Improving a minibinder against a CFEM domain protein

An aspartate on a loop marks one edge of the binding site on this target, the extracellular membrane protein CFEM domain-containing protein of Aureobasidium pullulans. The rest is mostly helical, mixing small nonpolar side chains with glutamines and asparagines. All structures and outcomes here are computed predictions, untested by experiment.

Target: MRTFSITMAFAAVGLAAAQSSTTSAVASTTSVCAAQSVLNVCVSQQQASTSQCAGNDYDCLCAGYTNLSVCYNNCPNDPGAYNASQFKTQYCNAASV

Starting binder, 87 residues: QSRKLRRAYSLFEAIKEGLQEEIDEQDPENKAEIEKALKKDERKMEKLLKKLERKDGKLTDRDEEEFKDALNDFSQDVIKKIEKLNA

The predicted pose of the binder on its target:
């Protein structure tokens, strides 16, 4: 009884509401990335360029992560999109201080 | 200002290279039509980049947003062409 409940609880923890990523209704067909090669090439090149920024060159880092965010526009459901957006915000705010 | 322009060109070239990889996977009979669409859109992006070059240090946030939107449209137009021909 409890073991059934545990497995059911995890499925129910999935509560469909664990589909909060799906609540971004914009994700209707976005689980399939038709532009995967575009993302891969773009991210590889822009990550390499961004790694050349000095750690305190916030303008450089801001621009680099801005470009990385643009790369992810080709595959907006890729989990890296959130990460790139967070770093962009952090470095661009630092550049503006 | 030349750093922003170099990054814009770098991003455009990266997207173009990625699109070419998608095109290279297509059947030869479709590839020529898709490459024609790519070249048309490529000329549009080149015109926009030349406009940005003429601003020479006066790039605004609106200009950068316009470039990013145009780049997204560039990529989407080519990908939609590929999808249409594969349908």

The binder's helix 1 runs from the target's Asp57 past Asn67, Gln46 and Gln45 to Ser37, while helix 3 meets the target's Val70, Asn74 and Ala35. Each candidate mutates the current lead, initially this starting binder, and replaces it only if predicted to be better.

The A14S+S75M candidate is predicted to bind the target about as well as the current lead. In helix 1, Ser14 keeps alanine's packing against the target's Cys42 and Gln45 and adds hydrogen bonds to Gln45 and Gln46. In helix 3, Met75 trades serine's hydrogen bond to the target's Asn74 for packing on Val38 and Asn74. The two effects may cancel.

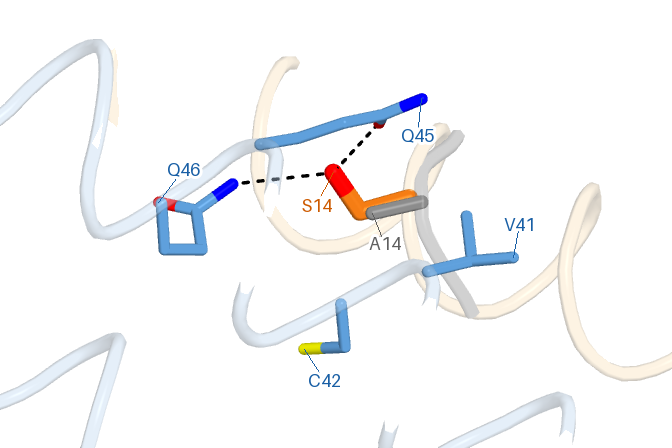
A14S beside the target's Cys42, Gln45 and Gln46, with the old side chain gray, the new one orange and target residues blue. Here and below, any dashes link polar atoms that lie close in one sampled model; the description keeps to bonds found in a majority of the models.

With K68R+A70S, both in helix 3, modeled binding resembles that of the current lead. Lysine rests on the target's Val70, while the longer arginine also reaches Thr66 and hydrogen bonds to Asn67. Binder position 70 makes no lasting contact either way. The added contacts bring no evident benefit in this pairing.

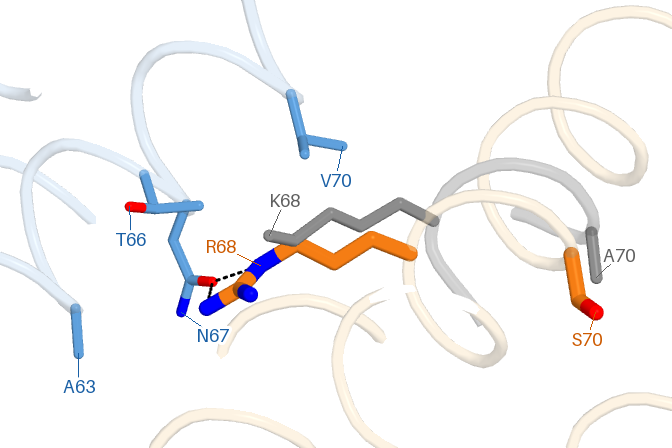
K68R+A70S with the target's Thr66, Asn67 and Val70.

R7M+E25G, both in helix 1, is expected to leave the binder better able to bind, and becomes the current lead. Like arginine, Met7 packs on the target's Ala63 and has a backbone hydrogen bond to Asn67. Gly25 gives up glutamate's glancing contact with the target's Ser37. An uncharged side chain may suit the nonpolar Ala63, but neither mutation can be credited alone.

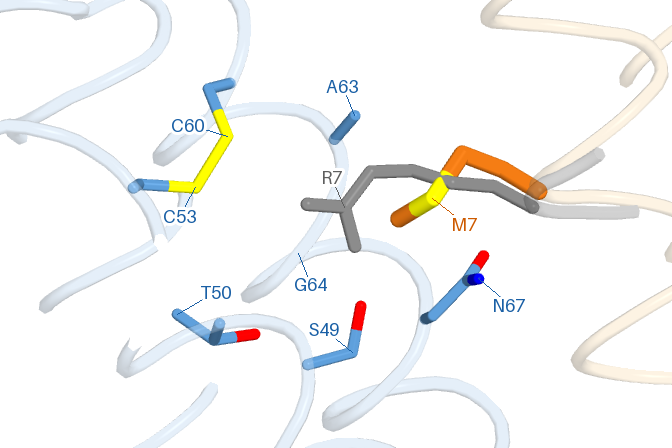
R7M near the target's Cys60, Ala63 and Asn67.

Modeling suggests that with E22R the binder retains its affinity. In helix 1, Glu22 hydrogen bonds to the target's Ser37 side chain and the backbone of Gln36 and Ser37. Arginine bonds to the backbone of Ala34 instead, and the binder's Gly18 gains a backbone bond to Ser37. This edge seems to accept either charge.

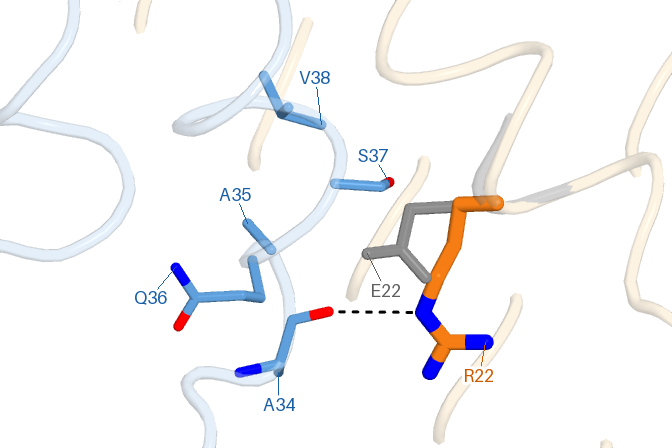
E22R beside target residues Ala34 through Val38.

The I15L+I79F candidate is predicted to be a far worse binder than the current lead. In helix 1, Leu15 keeps isoleucine's contact with the target's Val38 but loses Cys42. In helix 3, Phe79 adds the target's Val38 to isoleucine's contacts with Ala34 and Ala35, while the binder's Glu83 loses Ala34. Both mutations preserve hydrophobicity, so shape is the likely problem.

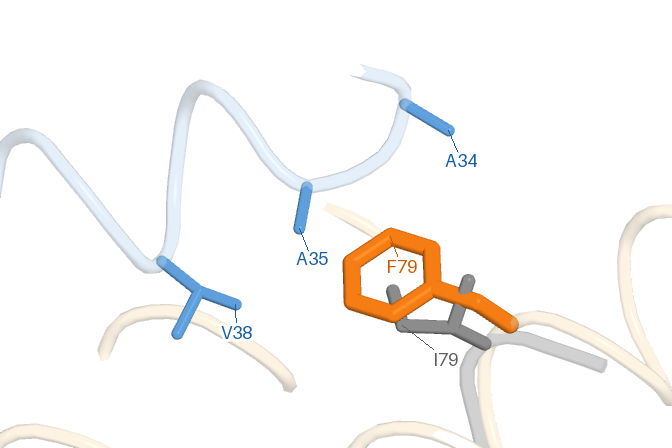
I79F with the target's Ala34, Ala35 and Val38.

For R3Q+I79L, computed binding trails that of the current lead. Early in helix 1, Arg3 forms a salt bridge with the target's Asp57 and packs on Cys60, whereas neutral glutamine only hydrogen bonds to the backbone of Asp59. Leu79 keeps the target's Ala35 but loses Ala34. Either loss could be responsible.

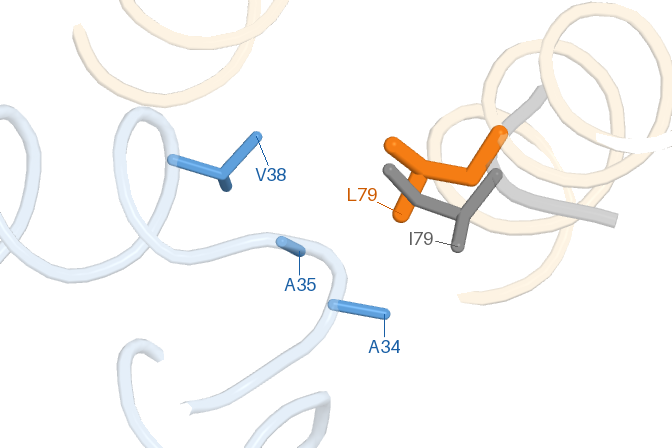
I79L with the target's Ala34, Ala35 and Val38.

E17D+L19W, both in helix 1, is expected to leave the binder much less able to bind. Glu17 packs on the target's Val41 and hydrogen bonds to Gln45, but aspartate, one carbon shorter, only grazes them. Trp19 adds the target's Ala35 to leucine's contact with Val38, while the binder's Ile79 and Glu83 lose their contacts with Ala34 and Ala35. The large ring may crowd out helix 3.

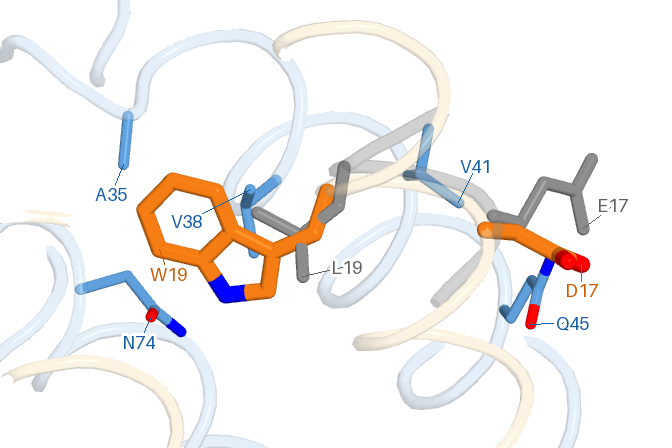
E17D+L19W among the target's Ala35, Val38, Val41 and Gln45.

Modeling suggests that with M7S+G18N the binder loses much of its affinity. No reliable pose emerges, so the new contacts are unknown. In the current lead, Met7 covers the target's Ala63, and Gly18, also in helix 1, skims Ser37, Val38 and Val41. Serine may cover too little, or asparagine may lack room.

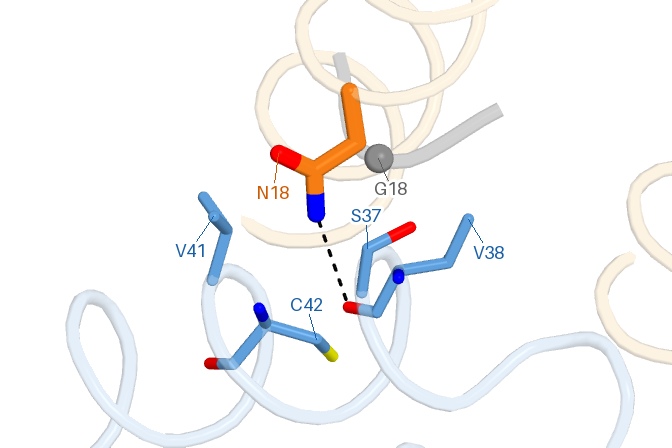
G18N near the target's Ser37, Val38 and Val41.

The I79V candidate is predicted to be a worse binder than the current lead. Valine touches the target's Ala34 and Ala35 just as isoleucine does, so the contacts do not explain the decline. Since the leucine and phenylalanine candidates also fall short, this spot may need isoleucine's particular length and branching.

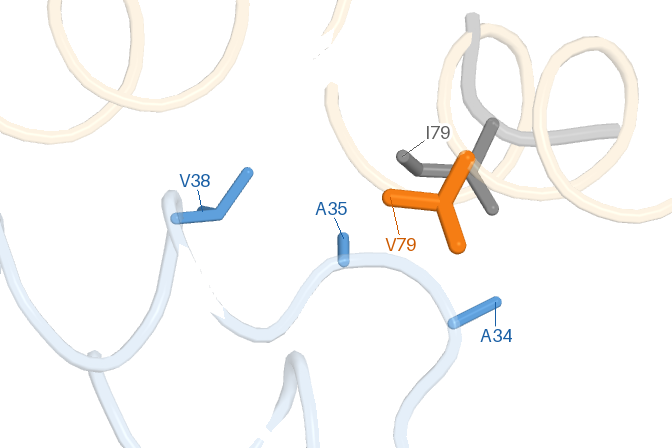
I79V with the target's Ala34, Ala35 and Val38.

With E22Y+N72E, modeled binding falls behind that of the current lead. Tyr22 replaces glutamate's hydrogen bond network with packing on the target's Ala34 and Ala35 and bonds involving the backbone at Ala34 and Ser37. In helix 3, Glu72 scarcely reaches the target's Asn73, where asparagine packs. Arginine is tolerated at binder position 22, so losing glutamate alone is an unlikely cause.

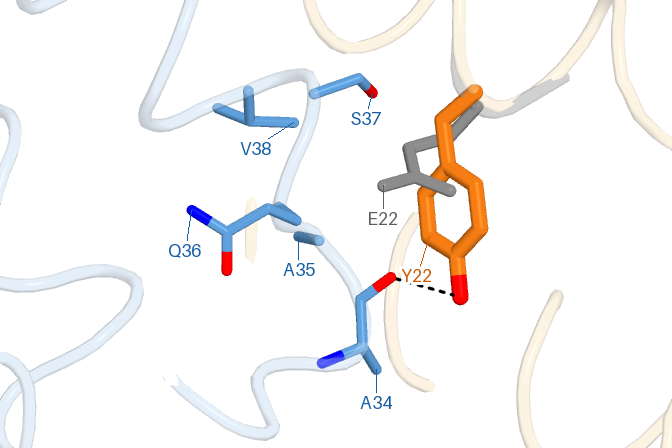
E22Y beside target residues Ala34 through Val38.

A14S alone is expected to leave the binder better able to bind, and becomes the current lead. Serine keeps alanine's packing on the target's Cys42 and Gln45 and adds hydrogen bonds to Gln45 and Gln46. A small hydroxyl probably satisfies these amides without disturbing the close fit.

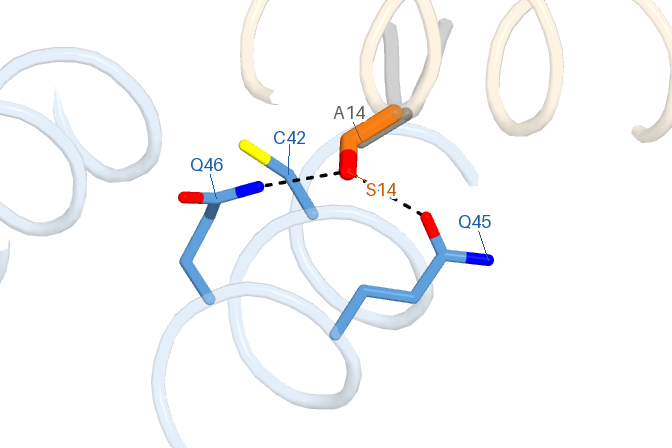
A14S with the target's Cys42, Gln45 and Gln46.

Modeling suggests that with A8L+K68R the binder gains affinity, making this the current lead. In helix 1, Leu8 brushes the target's Asn67, which alanine does not reach. Arg68 again adds Thr66 and Asn67 to lysine's contact with the target's Val70, and lysine's close approach to the like-charged target Lys88 disappears. K68R brings no gain in its earlier pairing, so Leu8 or the changed background may matter.

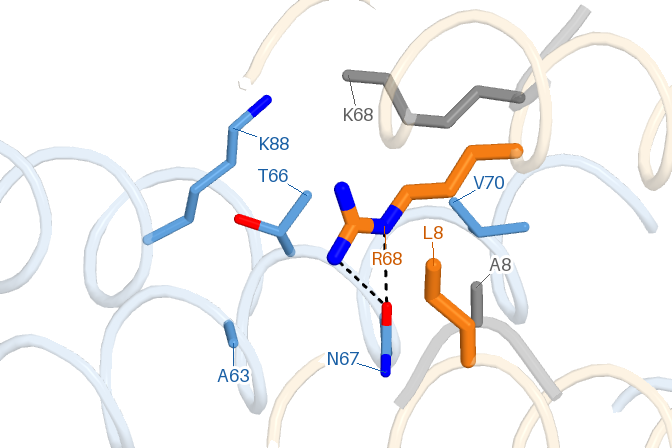
A8L+K68R near the target's Thr66, Asn67, Val70 and Lys88.

The G57P+L85E candidate is predicted to be a better binder, and takes over as the current lead. Binder position 57 lies in a loop and 85 in helix 3. Neither holds a target contact before or after, so the contacts offer no explanation. Proline might stiffen the loop, and glutamate might suit an exposed surface.

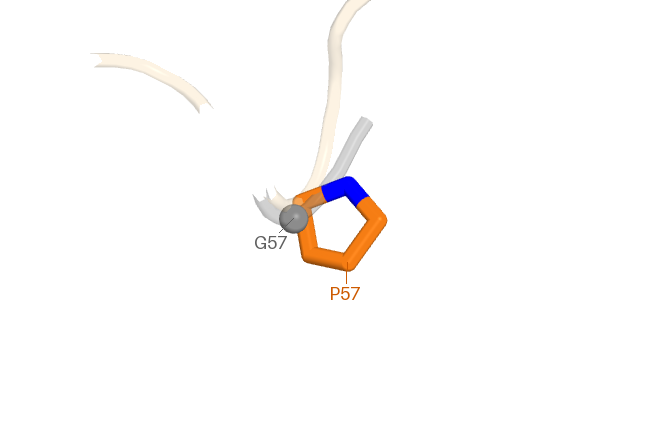
G57P with the old binder laid onto the new pose and no target residue close enough to draw.

For S14A+E83R, computed binding trails that of the current lead. Ala14 keeps its packing but gives up the hydrogen bonds to the target's Gln45 and Gln46. In helix 3, Arg83 only skims the target's Ala34, where glutamate packs. This fits the benefit of Ser14, although Arg83 may contribute to the decline.

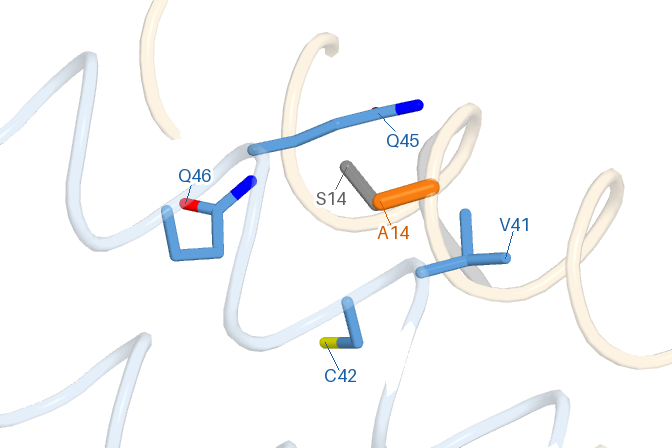
S14A with the target's Cys42, Gln45 and Gln46.

E17Q is expected to leave the binder about as able to bind as before. Glutamine preserves glutamate's packing on the target's Val41 and its hydrogen bond to Gln45. Together with the aspartate candidate, this suggests that reach matters more than charge here.

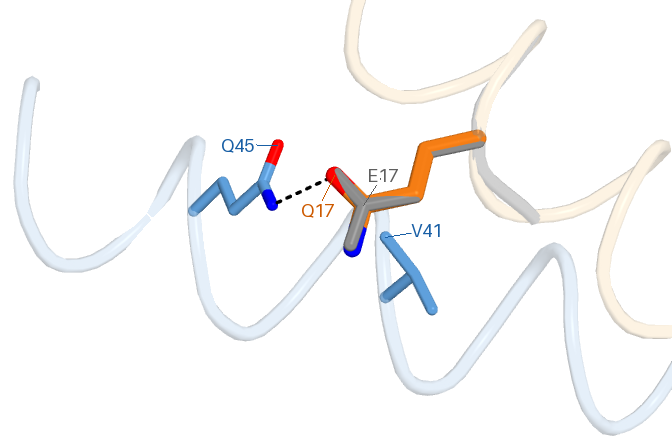
E17Q with the target's Val41 and Gln45.

Modeling suggests that with S75M alone the binder loses affinity. Methionine packs on the target's Val38 and Asn74 but cannot supply serine's hydrogen bond to Asn74. That bond appears worth more than the packing, which could explain why A14S shows no gain when paired with S75M.

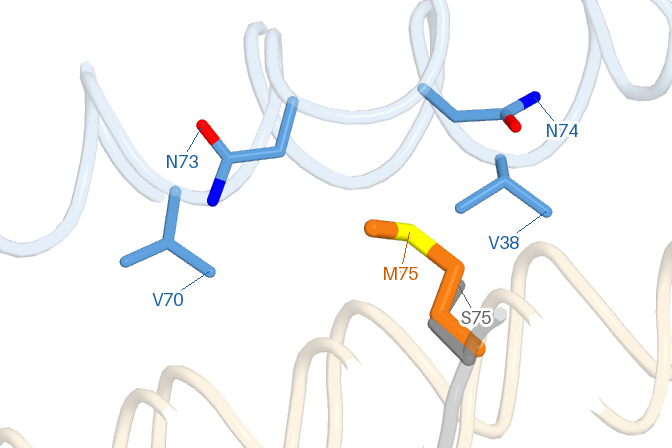
S75M near the target's Val38 and Asn74.

The E22A candidate is predicted to bind about as well as the current lead. Alanine drops glutamate's packing on the target's Ala35 and Ser37 and its side-chain hydrogen bonds, while binder residues 18 and 22 make backbone bonds to Ser37. As with arginine, an elaborate network proves replaceable in the model.

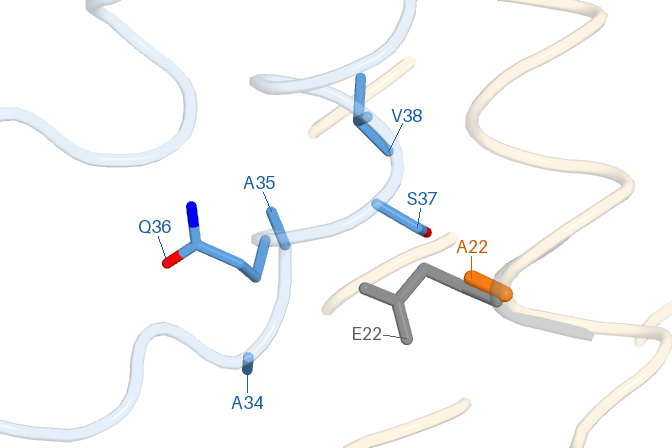
E22A beside target residues Ala34 through Val38.

With L11N+G18H, modeled binding falls far behind that of the current lead. Leu11 in helix 1 packs on the target's Gln46, Asn67 and Val70, and Gly18 lies close to Val38 and Val41. The mutant adopts a different pose, with Asn11 at the target's Gln86, Phe87 and Gln90, and His18 on Tyr82. Losing a hydrophobic anchor, crowding the glycine position, or both may dislodge it.

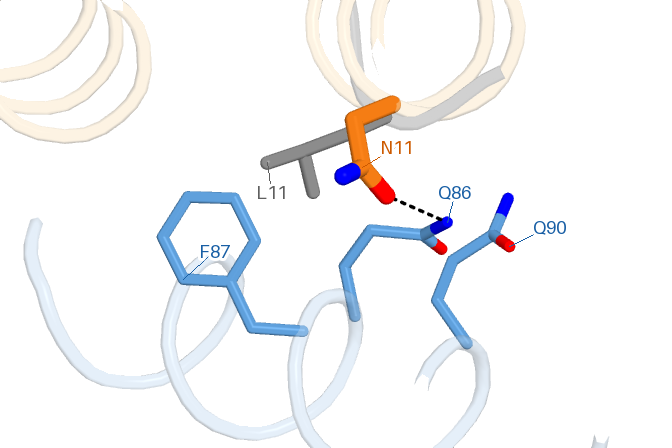
L11N with the target's Gln86, Phe87 and Gln90, the old binder laid onto the new pose.

The best design overall carries R7M+A8L+A14S+E25G+G57P+K68R+L85E. It has a confidently modeled interface and is predicted to bind far better than the starting binder.

Final binder: QSRKLRMLYSLFESIKEGLQEEIDGQDPENKAEIEKALKKDERKMEKLLKKLERKDPKLTDRDEEEFRDALNDFSQDVIKKIEKENA

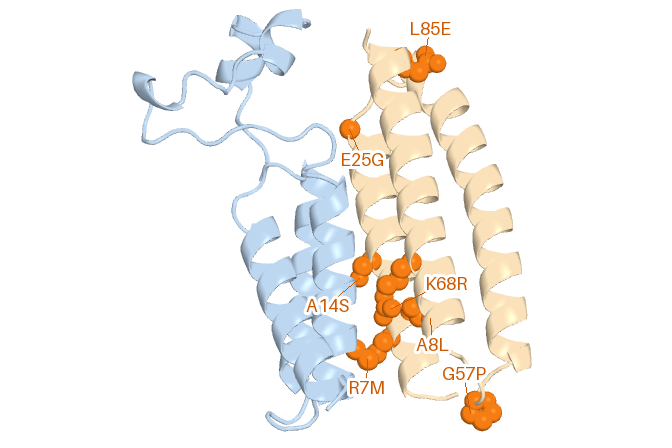
The final complex, with the target pale blue, the binder pale orange and side chains that differ from the start as orange spheres.

For this target, the predictions favor small hydroxyls facing amides: binder Ser14 against Gln45 and Gln46, and Ser75 against Asn74. They favor isoleucine at binder position 79 beside the target's Ala35, and glutamate or glutamine at 17, long enough to reach Val41 and Gln45. The best design also places Arg3 at the target's Asp57, Met7 on Ala63, Leu11 among Gln46, Asn67 and Val70, and Arg68 across Thr66, Asn67 and Val70, though these positions are varied only in pairs. Binder position 22 accepts glutamate, arginine or alanine.

The predictions disfavor methionine at binder position 75 and valine at 79. With the less certain evidence of paired mutations, they also argue against large aromatics at 19 or 79, replacing Ile15 or Gly18, and short polar side chains at 7, 11 or 17. Close fit and well-placed hydrogen bonds appear to serve this surface better than added bulk.